Nanobody variants against an acyl carrier protein

The target is an acyl carrier protein from Chloroflexota. Its binding site is mostly helical, a hydrophobic patch bordered by acidic side chains.

Target sequence: MSAVEDTVKDIVVKIVHCEREILKPEATFQDMKADSLDMVQVLVALEDEFGIEIPDEDAQKFKNFGDFVSYVEARVAEKKGNA

Starting nanobody (VHH): EVQLVESGGGVVQPGGSLRLSCAASGFTISRTVMYWYRQAAGIERELIAAILRSGLTGYVDSVKGRFTISRDNSENTMYLQMNSLRAEDTGLYYCARYLSKRERPPDSDDKLSWGQGTLVTVSS

Backbone model:
């Protein structure tokens, strides 16, 4: 489990109040019992924590927890490469 | 100086409507995430609506379809249109601005900057 994935799990658990154990790559937002406000808060927290931007059009394509992690990992890698 | 000033609260009958305003100064509302919270007596503040920088919105299920968050960027003002009001909607309504790590004090866990609140009473 990457450091990015571990941090993303911490954020999701804190905001959504789901069990950490359900956060598998295939876990859907319904599995997490997250409503639309939970998802807004998660996106805001991810942007803030990692210093990235997550355009709404990209976020609307996320289907599960794995999509969040993969997106953030890619954006963090871009920042490290450009820094 | 950053300020958030709510207005538009009042007393209405069930089924009535109110429009709340949140006038912002010291920052540009279109460049931050804005929230509406409410607080009934003896209960913690509840997030009820959000508007993202892009204008995308989210609502808690209990207000979805009845409340509409919006903003007027030229007036630097956010609104909450509340329709079909119910007794359980009674409470203090706050607008809030999300503070990034760069905007927060270094030793603060407070991620939100709040207005003073405007009282909404739905009474039969």
């Amino acid at each position: 489990m990457s450091a990015v994935e571990d941090t993303v799990k911490d954020i999701v658990v804190k905001i959504v109040h789901c069990e950490r154990e359900i956060l598998k790559p295939e876990a859907t937002f319904q599995d997490m019992k997250a409503d639309s406000l939970d998802m807004v808060q998660v996106l805001v927290a991810l942007e803030d924590e990692f210093g990235i931007e997550i355009p709404d059009e990209d976020a609307q394509k996320f289907k599960n927890f794995g999509d969040f992690v993969s997106y953030v990992e890619a954006r963090v890698a871009e920042k490290k490469g450009n820094a | 100086e950053v300020q958030l000033v709510e207005s538009g609260g009042g007393v209405v009958q069930p089924g009535g409507s109110l429009r709340l305003s949140c006038a912002a100064s010291g920052f540009t509302i279109s460049r931050t995430v804005m929230y509406w919270y409410r607080q009934a007596a003896g209960i913690e503040r509840e997030l009820i609506a959000a508007i993202l920088r892009s204008g995308l919105t989210g609502y808690v299920d209990s207000v979805k379809g009845r409340f509409t968050i919006s903003r007027d960027n030229s007036e630097n003002t956010m609104y909450l249109q509340m329709n079909s009001l119910r007794a359980e909607d009674t409470g203090l309504y706050y607008c809030a601005r999300y503070l990034s790590k760069r905007e927060r004090p270094p030793d603060s866990d407070d991620k939100l900057s709040w207005g003073q609140g405007t009282l909404v009473t739905v009474s039969s």

All structures and outcomes here are unverified predictions, computed rather than measured. Numbering is sequential along each chain, with no antibody scheme, and residues belong to the binder unless marked as the target's. Each variant is built on and compared with the baseline, the best design so far.

At the start, framework L47 lies against target L37 and Q41, L52 against target V40, and V33 and Y98 against target V44. R53, R104 and K101 form salt bridges with target E47, D48 and E49, respectively.

The binder first receives L52R+Y59F, and the predicted outcome is improved binding. In CDR2, R52 keeps leucine's contact with target V40, adds target L43, pairs with target E47 and D56, and hydrogen-bonds to the backbone of target I54. F59 retains a backbone hydrogen bond to target S36. Elsewhere, A50 meets target V40, and D61 nears the like-charged target D35. Arginine plausibly suits this boundary between nonpolar and acidic surface, though neither mutation is isolated. Both enter the baseline.

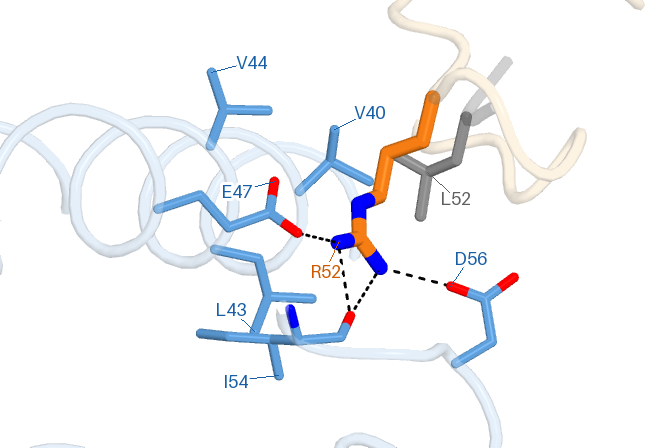
L52R near target V40, L43, E47, I54 and D56, with the old side chain gray, the new orange and target residues blue. Throughout, dashed lines are the polar contacts of just the one model drawn; a bond that most other predictions lack is treated as absent in the text.

Carrying T32A+Y98F, the binder is predicted to bind better than the baseline. Position 32 in CDR1 has no lasting contact either way. In CDR3, F98 still rests on target V44 and D48 but lacks tyrosine's hydrogen bond to the latter. The contacts do not explain the gain. Both mutations are kept.

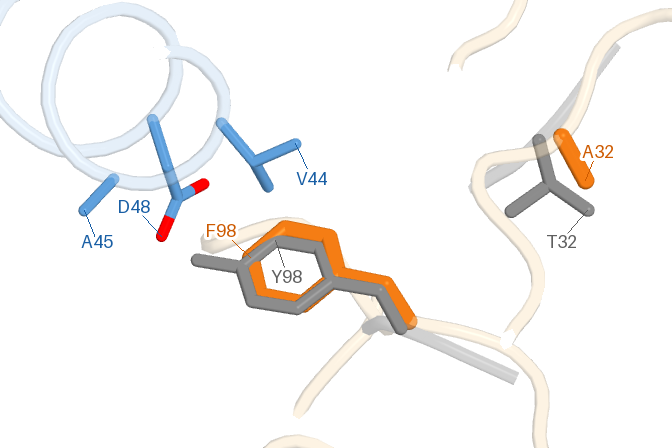
T32A+Y98F, with target V44, A45 and D48.

For the Y35R+K101V variant, modelled binding deteriorates. Position 35 in CDR1 trades a glancing contact with target V44 for one with target Q41. In CDR3, V101 keeps the backbone hydrogen bond to target D48 but loses lysine's packing and salt bridge with target E49, a likely cost. Neither mutation is kept.

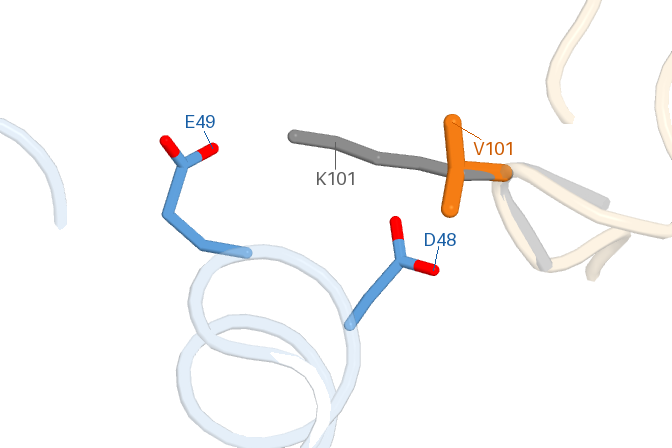
K101V beside target D48 and E49.

Y35P+T57D on the binder: predicted binding is down against the baseline. P35 loses the faint contact with target V44, D57 in CDR2 only brushes target V40 as threonine does, and A50 comes off that valine. Proline may disturb its strand, and aspartate may be unwelcome near an acidic target. The baseline stands.

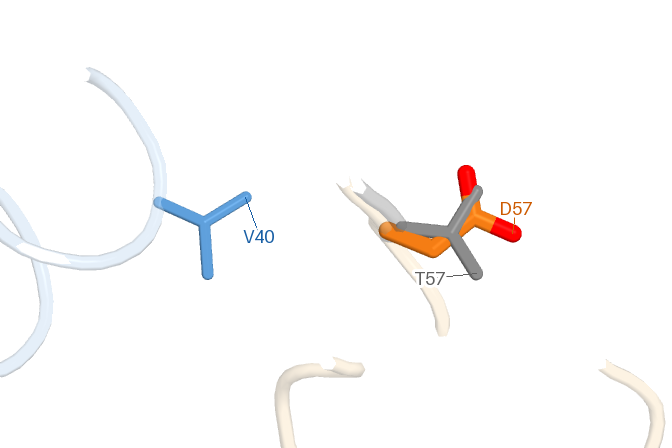
T57D near target V40.

Next is R52I+R104E, for which computed binding worsens. I52 rests on target V44, giving up both salt bridges and the hydrogen bond, while E104 in CDR3 loses the pairing with target D48. R53 picks up target E47, apparently too little to offset removing two positive charges. The pair is dropped.

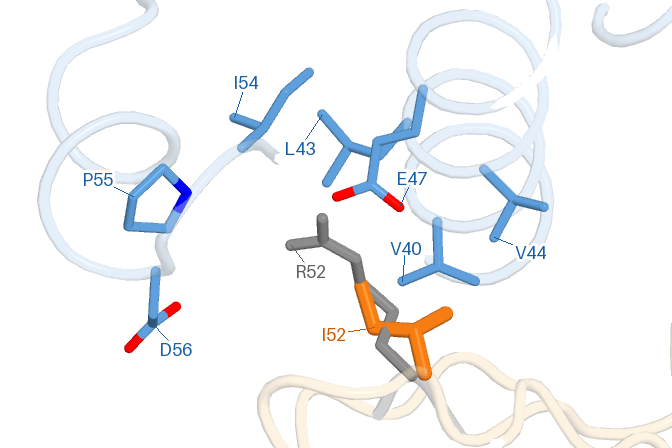
R52I among target V40, V44, E47 and D56.

With R52Y+R53S, the binder is expected to bind far less avidly. Y52 packs broadly and hydrogen-bonds to target E47 and the backbone of target I54, but cannot form salt bridges. Position 53 has no steady contact before or after. Extra packing seems a poor substitute for positive charge, and the baseline stays.

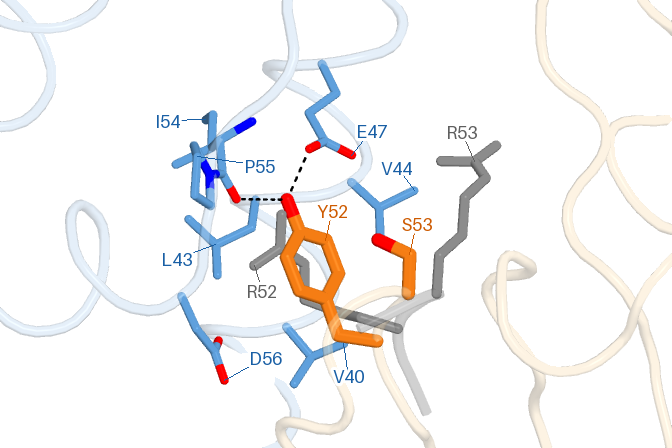
R52Y+R53S, with target V40, L43, V44, E47 and I54.

The mutation F98M leaves predicted binding about the same. Methionine covers target V44 and D48 as the ring does, suggesting that aromaticity is not essential. K101 loses its salt bridge to target E49 without evident net cost. F98 stays.

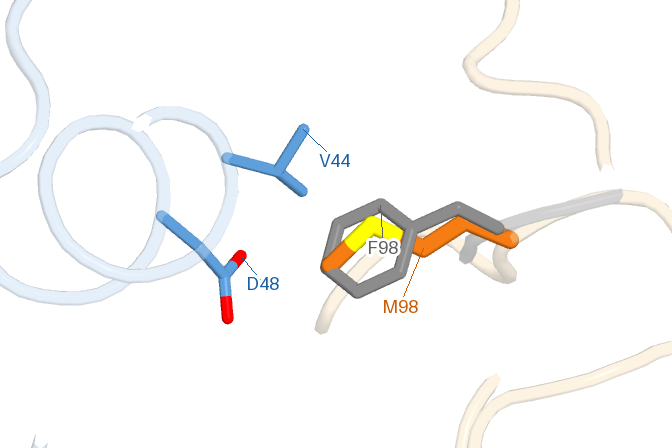
F98M against target V44 and D48.

Carrying R52Y+G58V, the binder is predicted to bind far worse. In CDR2, V58 turns glycine's light contacts with target S36, L37 and V40 into packing, but F59 loses its hydrogen bond to target S36. Y52 again lacks both salt bridges. Tyrosine is the shared suspect in two large declines, although valine may also crowd the interface. Both are dropped.

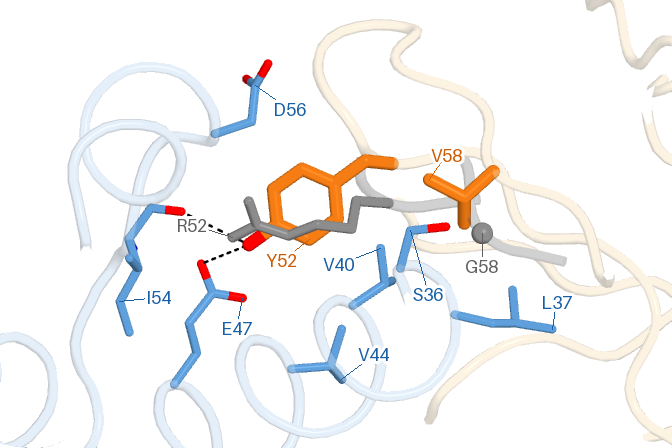
R52Y+G58V, with target S36, L37, V40, E47 and D56.

For the S100R variant, modelled binding is essentially unchanged. Both side chains at this CDR3 position only graze target D48, so the added charge finds no salt bridge. S100 stays.

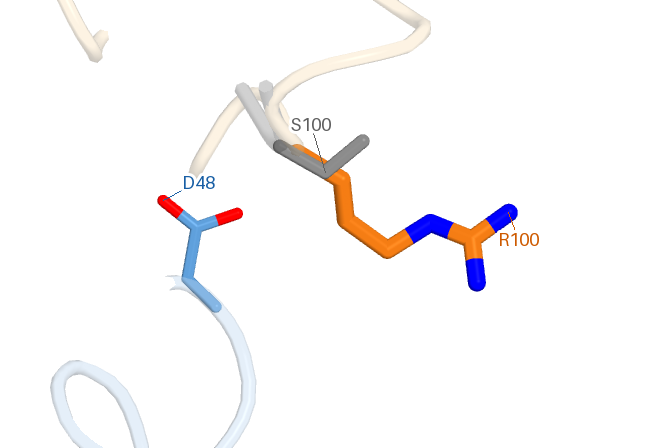
S100R near target D48.

L56F+F98W on the binder: predicted binding is down. F56 in CDR2 still meets target V40 and D56, and W98 still meets target V44 and D48. The larger rings may fit less well, but the contacts give no explanation. Neither is kept.

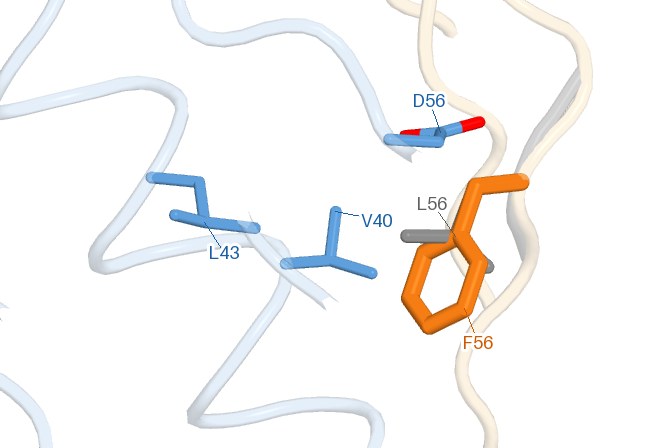
L56F beside target V40, L43 and D56.

In the case of R52M+S54Q, computed binding holds about level. M52 retains packing on target V40 and L43 but loses arginine's polar contacts. Q54, in CDR2, replaces serine's hydrogen bond to target D56 with one to that residue's backbone and lies against target P55 and D56. R53 pairs with target E47, and the L56 backbone bonds to target D56. These gains may balance the losses; the baseline is unchanged.

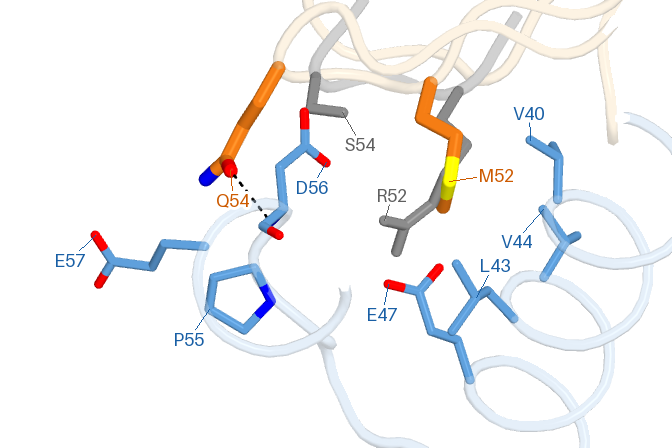
R52M+S54Q, with target V40, L43, E47, P55 and D56.

With S54G, the binder is expected to bind more avidly. Serine's hydrogen bond to target D56 disappears, but the backbones of G55 and L56 now both bond to that aspartate, and L56 reaches target Q60. Glycine probably lets the loop turn its backbone amides toward the acid. S54G joins the baseline.

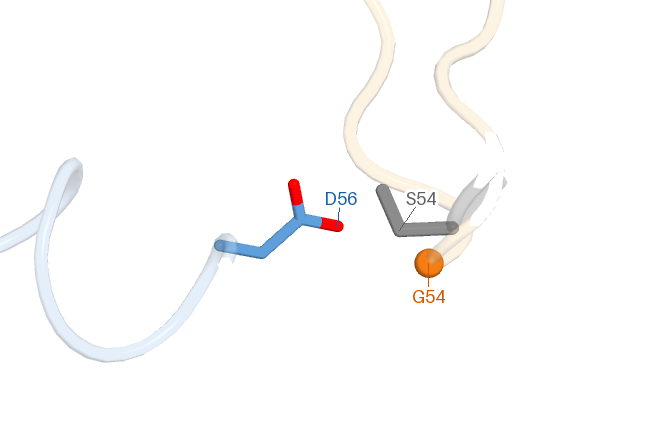
S54G beside target D56.

R52M is now made alone, and the predicted outcome is a decline. Packing on target V40 and L43 survives, but the salt bridges to target E47 and D56 and the hydrogen bond to target I54 go, as does L56's contact with target Q60. This isolates position 52 and suggests that arginine's charged head matters. R52 stays.

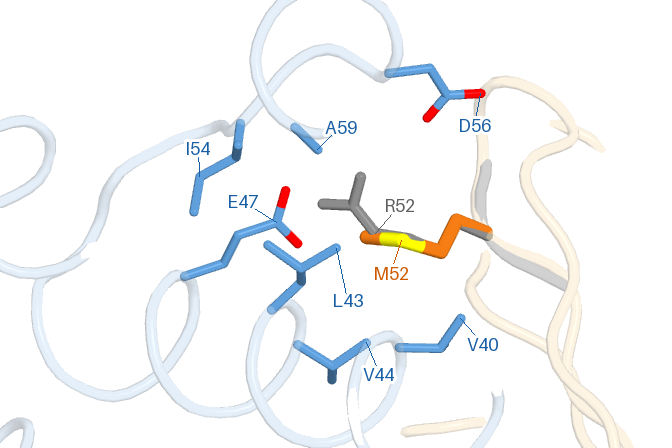
R52M among target V40, L43, E47, I54 and D56.

Carrying V33W+R104D, the binder is predicted to bind far worse. In CDR1, W33 extends valine's contact with target V44 to target E47 and D48, and CDR3 gains hydrogen bonds. However, D104 loses the salt bridge to target D48. Charge reversal, tryptophan's bulk or both may outweigh the new contacts. Neither is kept.

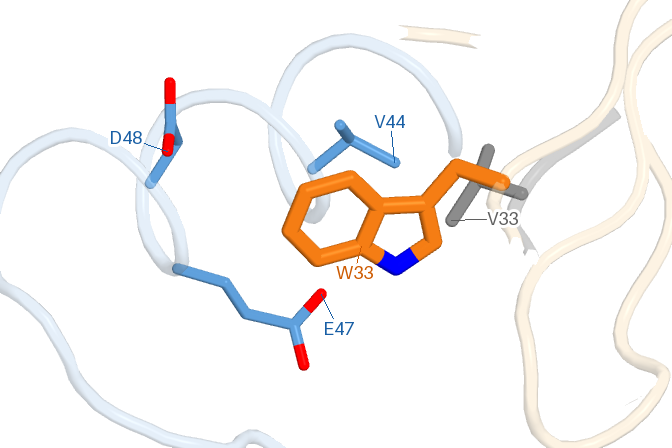
V33W against target V44, E47 and D48.

For the R52M+K101R variant, modelled binding deteriorates. R101 preserves lysine's salt bridge to target E49 and adds a hydrogen bond to the backbone of target D48. M52 sheds the same polar contacts as it does alone, which probably accounts for the decline. The baseline stands.

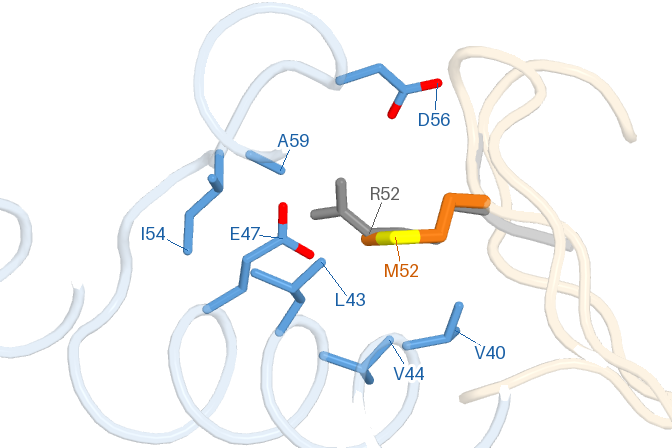
R52M, with target V40, L43, E47 and D56.

T57I+F59Y on the binder: predicted binding is roughly flat. I57 remains peripheral, skimming target S36 as well as target V40. Position 59 bonds to target S36 through its backbone, which presumably makes the ring's hydroxyl unimportant. Neither mutation is adopted.

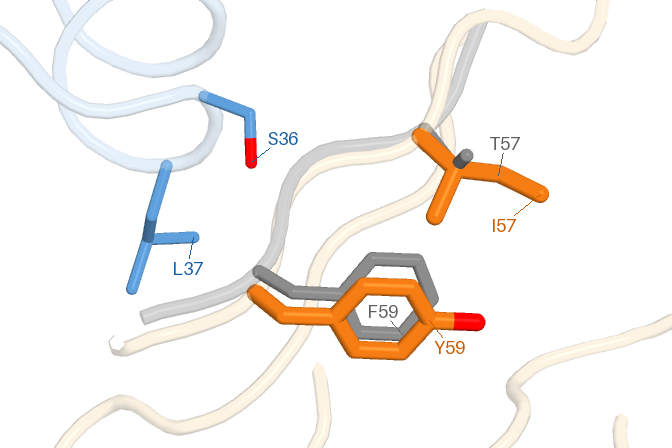
T57I+F59Y near target S36 and L37.

Next comes F98E, for which computed binding worsens. Glutamate still touches target V44 but puts a negative charge beside target D48, where phenylalanine packs. Repulsion is the likely cause, and K101 also loses its salt bridge to target E49. F98 stays.

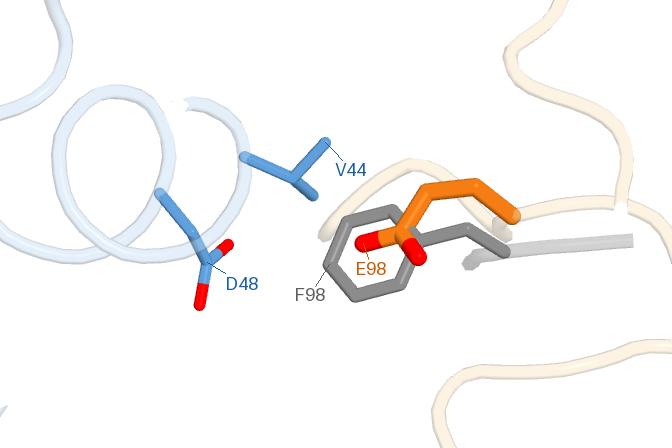
F98E beside target V44 and D48.

With T57K, the binder is expected to bind much as before. Threonine grazes target V40, and lysine adds only a faint contact with target S36, reaching no acidic partner. T57 stays.

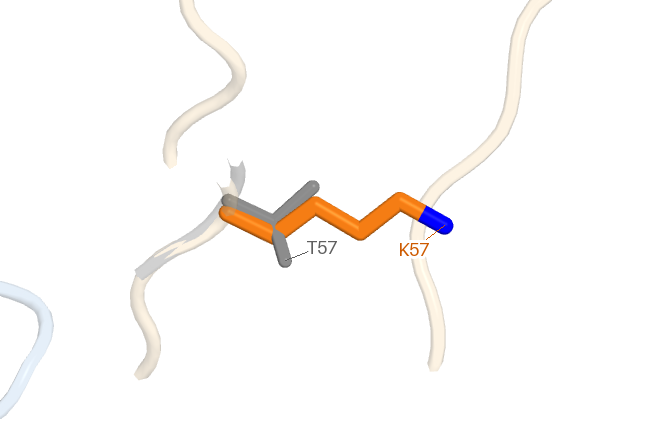
T57K, with no target residue close enough to be drawn.

The binder receives R52W+F98H, and the predicted outcome is a large decline. W52 lies on target L43, V44 and E47 and hydrogen-bonds to target D56, but both salt bridges vanish. The G55 and L56 backbones release target D56, while G54 takes it up. H98 swaps packing on target D48 for a hydrogen bond. Tryptophan may disrupt the CDR2 loop, though histidine could share the cost. Both are dropped.

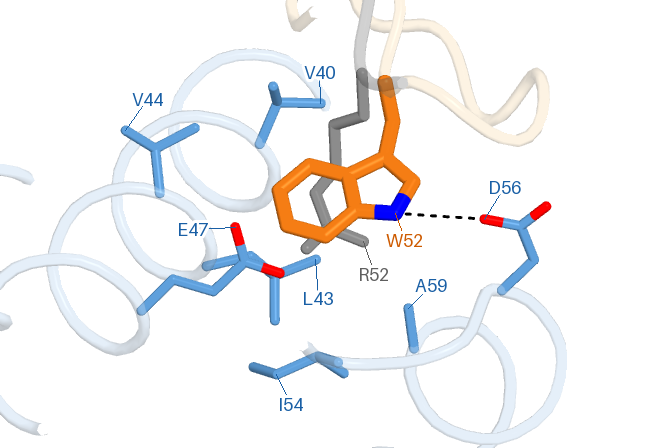
R52W among target L43, V44, E47 and D56.

The best design overall carries T32A+L52R+S54G+Y59F+Y98F. It is predicted to bind far better than the start, with a confidently modelled interface.

Final sequence: EVQLVESGGGVVQPGGSLRLSCAASGFTISRAVMYWYRQAAGIERELIAAIRRGGLTGFVDSVKGRFTISRDNSENTMYLQMNSLRAEDTGLYYCARFLSKRERPPDSDDKLSWGQGTLVTVSS

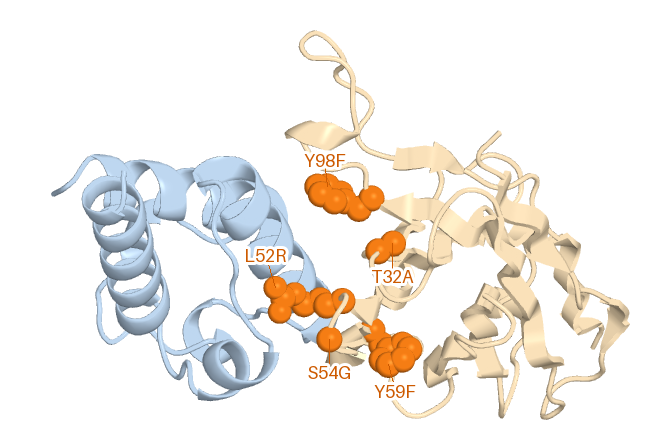
The final complex, with the target pale blue, the binder pale orange and side chains that differ from the start as orange spheres.

The predictions favor a binder that covers the hydrophobic patch and places positive charge where the surrounding acids can reach it. V33, L47, A50 and F98 cover target L37, V40 and V44, with methionine about as good as phenylalanine at 98. Position 52 favors arginine, which packs while bridging target E47 and D56. Glycine is favored at 54, apparently so that the neighboring backbone can hold target D56. In CDR3, basic side chains at 101 and 104 meet target E49 and D48, though neither position is tested alone.

The predictions argue against removing the charge at 52 and against an acid at 98. Aromatics at 52, acids at 104 and bulkier residues at 33, 56 or 58 also appear only in poorer variants, always alongside another mutation. Positive charge at the peripheral positions 57 and 100 brings no predicted gain.